The starting design was an antibody Fv set against a SnoaL-like protein from Bradyrhizobium, lying mainly across the target's strands. The structures were computed, and every change in binding reflects a model's assessment of a predicted interface, not a measurement.

Target, possibly one domain of the protein: MRTLISSASHTAIIALTALVSAAFAQAAGGRGSLVDARAIVAAELAGEKALGPCRIDGEAWMTYPVPADLARKYLGRRTGASPAPPPASPRATIDPRGARPEIFCSNAEHRGRRDAAITALGPGERTTQISLGYTFPAFDAAGRTAIVIVEHDVGTWRREDDGSRVRTSGEMFGAAHVYKKRGRRWTLVADDEVYSGLY

Starting design: VH: EVQLVQSGAEVKKPGSSVKVSCKASGYTDTVDPVSWVRQAPGQGLEWMGEIDLYDDTTYYAQKFQGRVTITADESTSTAYMELSSLRSEDTAVYYCARGRSSHKALEYWGQGTLVTVSS VL: NFMLTQPHSVSESPGKTVTISCTRSSGSIGGYSVQWYQQRPGSAPTTVIYRNVMRSSGVPDRFSGSIDSSSNSASLTISGLKTEDEADYYCQSNEGSSSNAVFGGGTKLTVL

Binder residues carry H: for the heavy chain or L: for the light chain, and target residues have no prefix. Numbering runs sequentially along each chain.

In the starting pose, CDR-H3 met an acidic stretch of the target, D191, D192 and E193, with H:R100 forming a salt bridge to D191. H:V31 of CDR-H1 rested on V189, and H:Y54 of CDR-H2 lay against Y74 and K180. On the light chain, CDR-L2 covered V154, E171 and F173, while the framework residue L:I67 touched L198. Each variant was compared with its parent, the best design up to that point.

## Variant 1: L:N52->Y

With L:N52->Y in CDR-L2, predicted affinity increased greatly. The asparagine had hydrogen-bonded to E171 and packed against E171 and F173, whereas the tyrosine lay against E171 and reached the hydrophobic L198. The pose also shifted: L:R51 traded a hydrogen bond to H152 for salt bridges with E171 and E193, H:K104 paired with E193, and H:S102 lost its packing on D192. The gain may therefore have come from better charge pairing as well as from the ring itself. This variant became the parent.

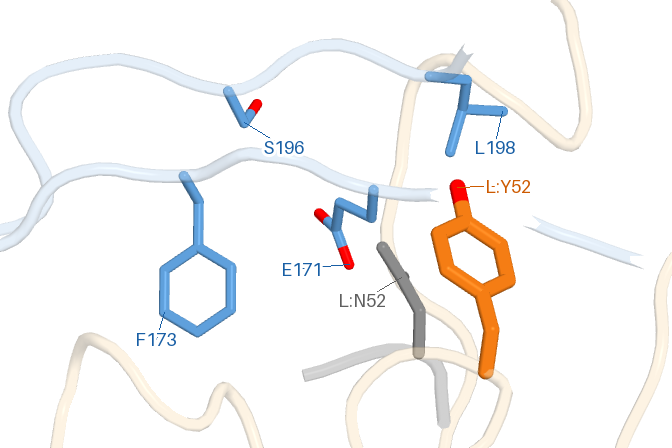
L:N52->Y, with the old side chain in gray, the new one in orange, and target residues E171, F173, S196 and L198 in blue. These views use one predicted model apiece and draw its polar contacts as dashes; the text follows the consensus of the predictions, so the two can differ.

## Variant 2: L:R51->M

The neighboring swap, L:R51->M, came out far behind in the prediction. The arginine had bridged E171 and E193 while resting on F173. Methionine is long and flexible but has no charge to offer the glutamates, which may explain why the variant could not be placed reliably on the target.

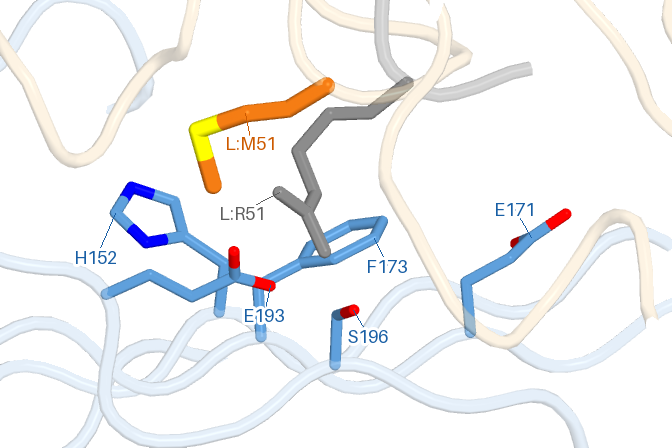
L:R51->M beside target residues H152, E171, F173 and E193.

## Variant 3: H:Y54->F

In CDR-H2, H:Y54->F was predicted to be very harmful. The tyrosine had contacted Y74 on a helix and K180 and V189 on the strands, but phenylalanine packed only against the helical K73 and Y74. Elsewhere, H:E107 gained a salt bridge with K49, and L:S64 lost a hydrogen bond to R126. The hydroxyl may have helped the side chain span helix and strands.

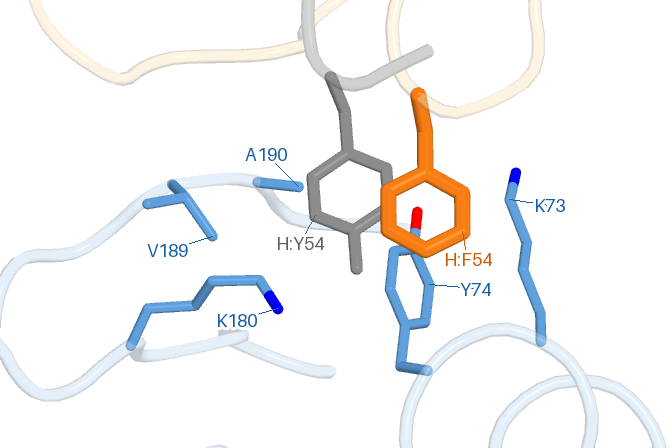
H:Y54->F among target residues K73, Y74, K180, V189 and A190.

## Variant 4: L:R51->N

The variant carrying L:R51->N was far inferior by the score, and no dependable pose emerged. Asparagine is polar, but it is short and neutral and cannot reproduce arginine's salt bridges to E171 and E193. Taken with the methionine result, this suggested that neither length nor polarity alone was enough.

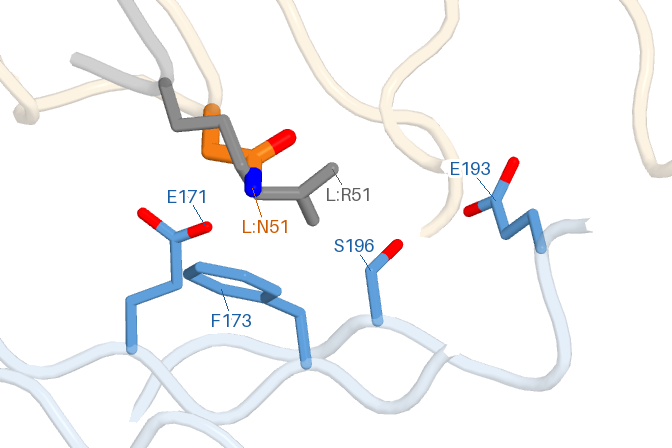
L:R51->N with target residues E171, F173, E193 and S196.

## Variant 5: L:M54->I

With L:M54->I in CDR-L2, the design was predicted to bind better. Both side chains packed against I130 and V154, and the L:S64 hydrogen bond to R126 was lost, so the contacts did not explain the gain. Possibly the branched, less flexible isoleucine gave up less freedom on settling against this hydrophobic patch. The swap was carried forward alongside L:Y52.

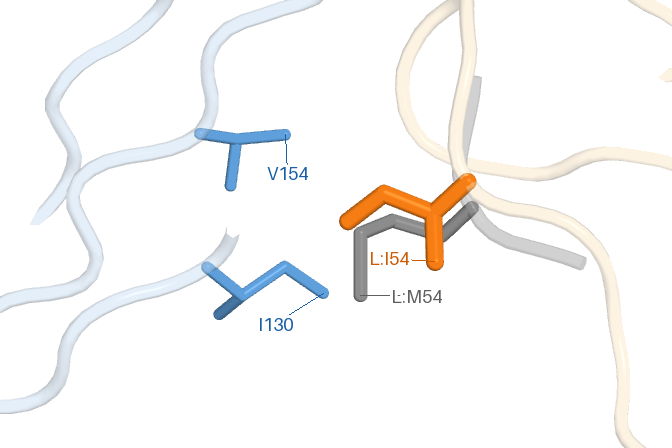
L:M54->I next to target residues I130 and V154.

## Variant 6: H:Y54->L

Predicted affinity decreased sharply with H:Y54->L. In this parent, the tyrosine lay against K73, Y74, K180 and V189; with leucine, the binder's placement was uncertain. Since phenylalanine had also fared badly, the site appeared to need tyrosine's full reach or polar tip, beyond simple hydrophobicity.

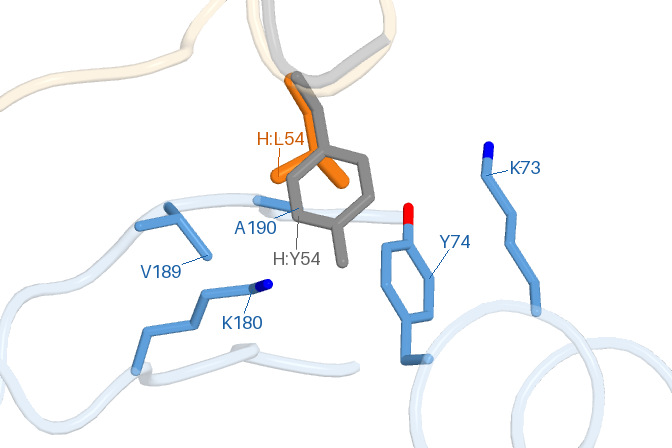
H:Y54->L, laid onto the parent's pose, with target residues K73, Y74, K180 and V189.

## Variant 7: H:S101->H

The CDR-H3 swap H:S101->H was predicted to be strongly harmful. The serine had only grazed D191, yet the histidine variant yielded no trustworthy pose. Losing so faint a contact hardly accounted for the result, though a rigid, largely neutral ring may have fitted poorly beside the acidic strand.

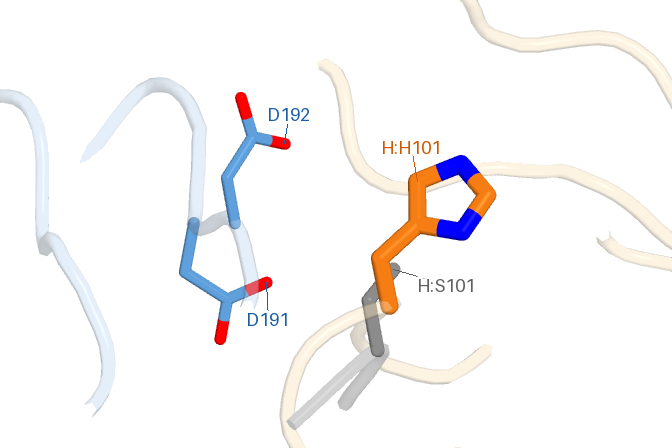
H:S101->H near target residues D191 and D192.

## Variant 8: L:R51->M

Tried again on the parent containing L:I54, L:R51->M was far inferior by the score. The swap removed the same salt bridges to E171 and E193, and again the pose was unresolved. The nearby isoleucine had apparently done nothing to relieve the need for arginine.

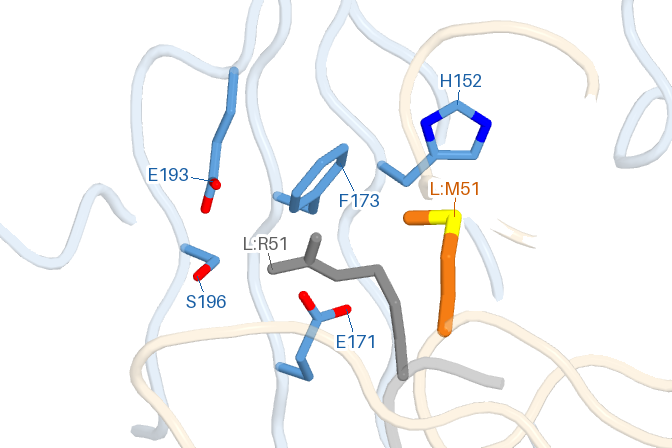
L:R51->M with target residues H152, E171, F173, E193 and S196.

## Variant 9: H:S102->K

With H:S102->K in CDR-H3, the design was predicted to bind much worse. The serine had hydrogen-bonded to D191, and the lysine variant could not be positioned with confidence. Although a positive charge generally suits an acidic surface, this position may have had room only for a small side chain bonding at close range.

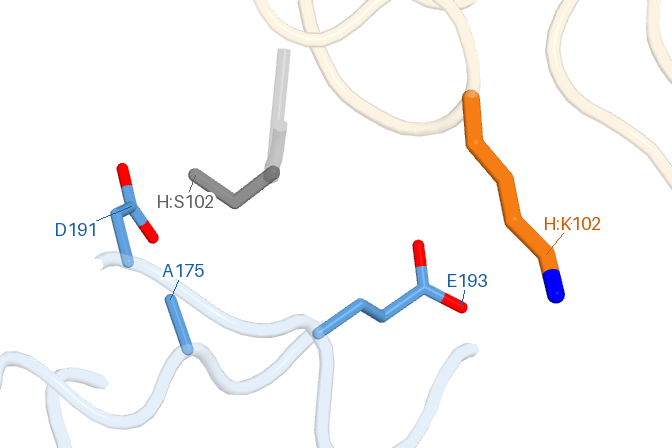
H:S102->K, laid onto the parent's pose, with target residues A175, D191 and E193.

## Variant 10: L:G30->M

In CDR-L1, L:G30->M was predicted to be harmless, with no clear benefit. Glycine had scarcely reached L198, while methionine packed against it. L:Y52 and L:I67 already contacted that leucine, so further covering may have had little to add. The parent kept its glycine.

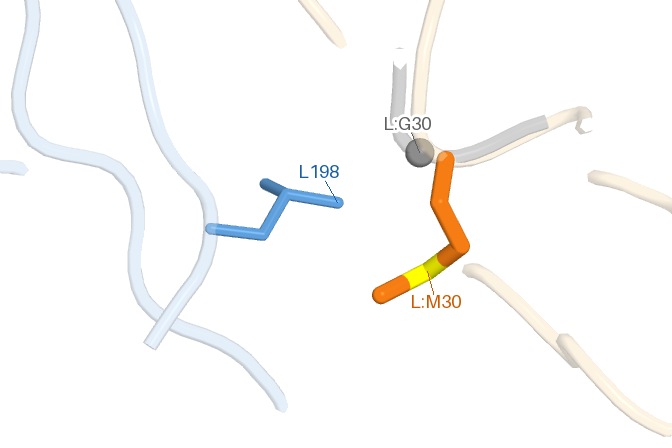
L:G30->M beside target residue L198.

## Variant 11: H:K104->N

The CDR-H3 swap H:K104->N fell far behind the parent in the prediction. Lysine had formed a salt bridge with E193, and the shorter, uncharged asparagine left no reliable pose. That pairing, which had appeared with the shift in variant 1, probably helped anchor the loop.

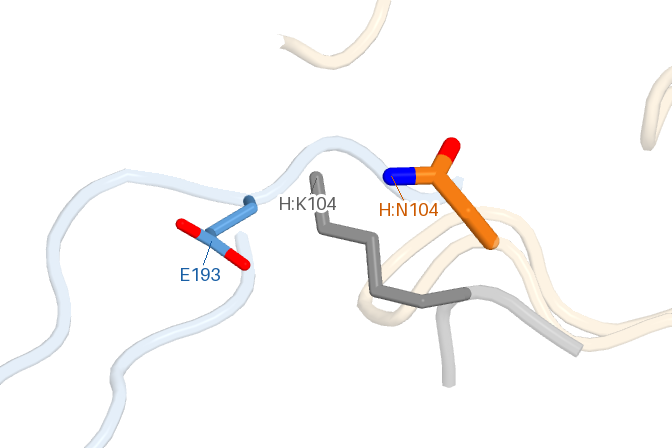
H:K104->N, laid onto the parent's pose, with target residue E193.

## Variant 12: H:S101->K

The variant with H:S101->K came out ahead in the prediction. Where serine had merely brushed D191, lysine packed along it and formed a salt bridge with D192. In addition, H:S102 gained a backbone hydrogen bond to D191, and H:Y54 reached A190. The contrast with histidine suggested that a flexible chain ending in a full positive charge suited this position, while the contrast with variant 9 showed how much the placement of that charge mattered. This variant became the parent.

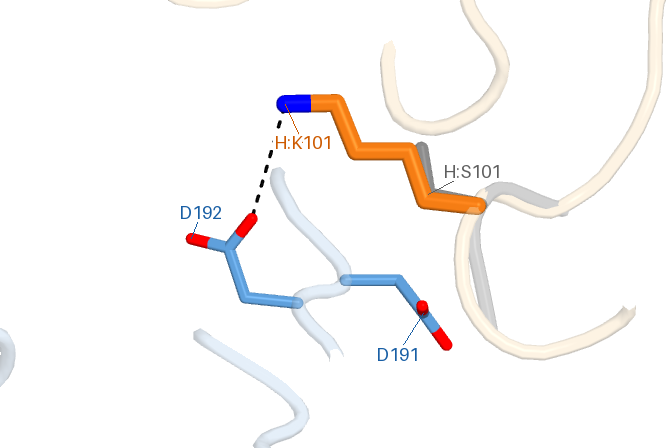
H:S101->K near target residues D191 and D192.

## Variant 13: L:V53->Y

Predicted affinity was essentially unchanged by L:V53->Y in CDR-L2. Valine had made only glancing contact with T128, V154, T156 and S169. Tyrosine packed against V154, T156, S169 and G170 and hydrogen-bonded to S169, but H:Y54 lost its contact with K180. That loss, or the cost of burying polar groups, may have offset the added packing. The swap was not kept.

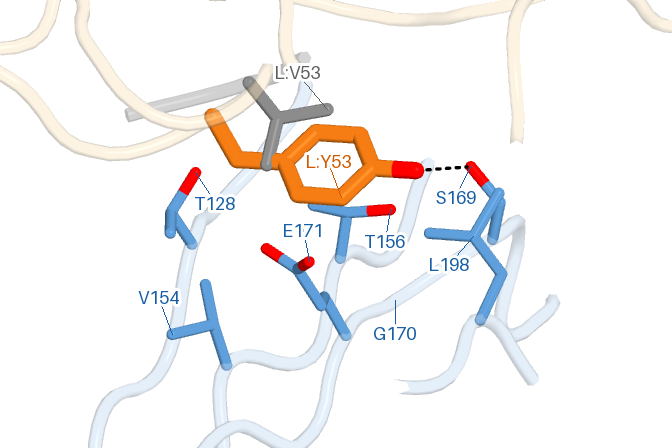
L:V53->Y among target residues T128, V154, T156, S169 and G170.

## Variant 14: H:R100->V

With H:R100->V in CDR-H3, the design was predicted to bind far worse. Valine still touched D191 but could not keep arginine's salt bridge to it. H:V31 also lost contact with L188, and H:Y54 left K180 and V189 to engage K73. A new salt bridge between H:D29 and R182 did not make up the difference. The arginine probably helped hold the heavy chain against the strands, and it was retained.

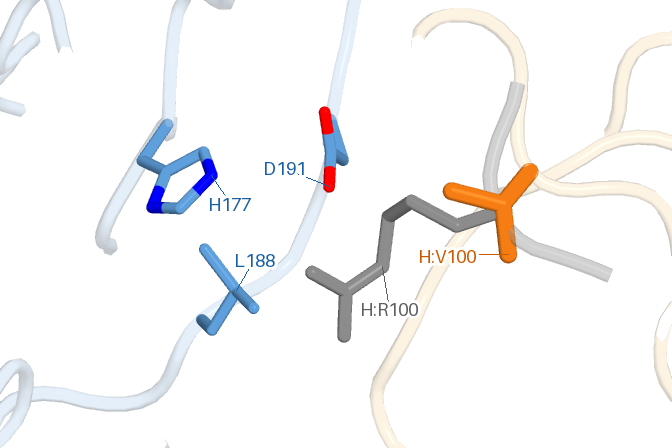
H:R100->V with target residues H177, L188 and D191.

## The resulting design and the target's preferences

The best design was variant 12, which combined L:N52->Y, L:M54->I and H:S101->K. It was far superior to the starting design by the score, and its interface was predicted with confidence.

Final design: VH: EVQLVQSGAEVKKPGSSVKVSCKASGYTDTVDPVSWVRQAPGQGLEWMGEIDLYDDTTYYAQKFQGRVTITADESTSTAYMELSSLRSEDTAVYYCARGRKSHKALEYWGQGTLVTVSS VL: NFMLTQPHSVSESPGKTVTISCTRSSGSIGGYSVQWYQQRPGSAPTTVIYRYVIRSSGVPDRFSGSIDSSSNSASLTISGLKTEDEADYYCQSNEGSSSNAVFGGGTKLTVL

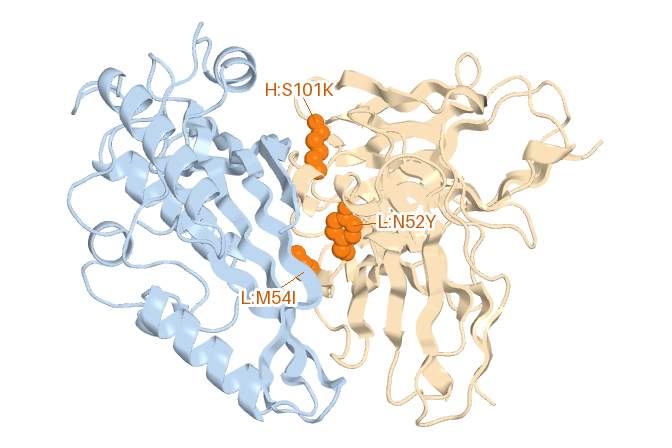
The whole final complex, with the target in pale blue, the binder in pale orange, and side chains that differ from the start as orange spheres.

The predictions favored long, positively charged side chains facing the target's acidic strands: H:R100 at D191, H:K101 at D192, H:K104 at E193, and L:R51 at E171 and E193. Among these, they favored a small hydrogen-bonding serine at H:102. Around the charged center, they preferred tyrosine at H:54 to span helix and strands, tyrosine at L:52 to reach L198, and a branched hydrophobic residue at L:54 against V154.

The changes to avoid, by the same predictions, were neutral replacements for L:R51, H:R100 or H:K104, phenylalanine or leucine at H:54, histidine at H:101, and lysine at H:102. Larger side chains at L:30 and L:53 were tolerated, but their extra contact brought no clear gain in predicted affinity.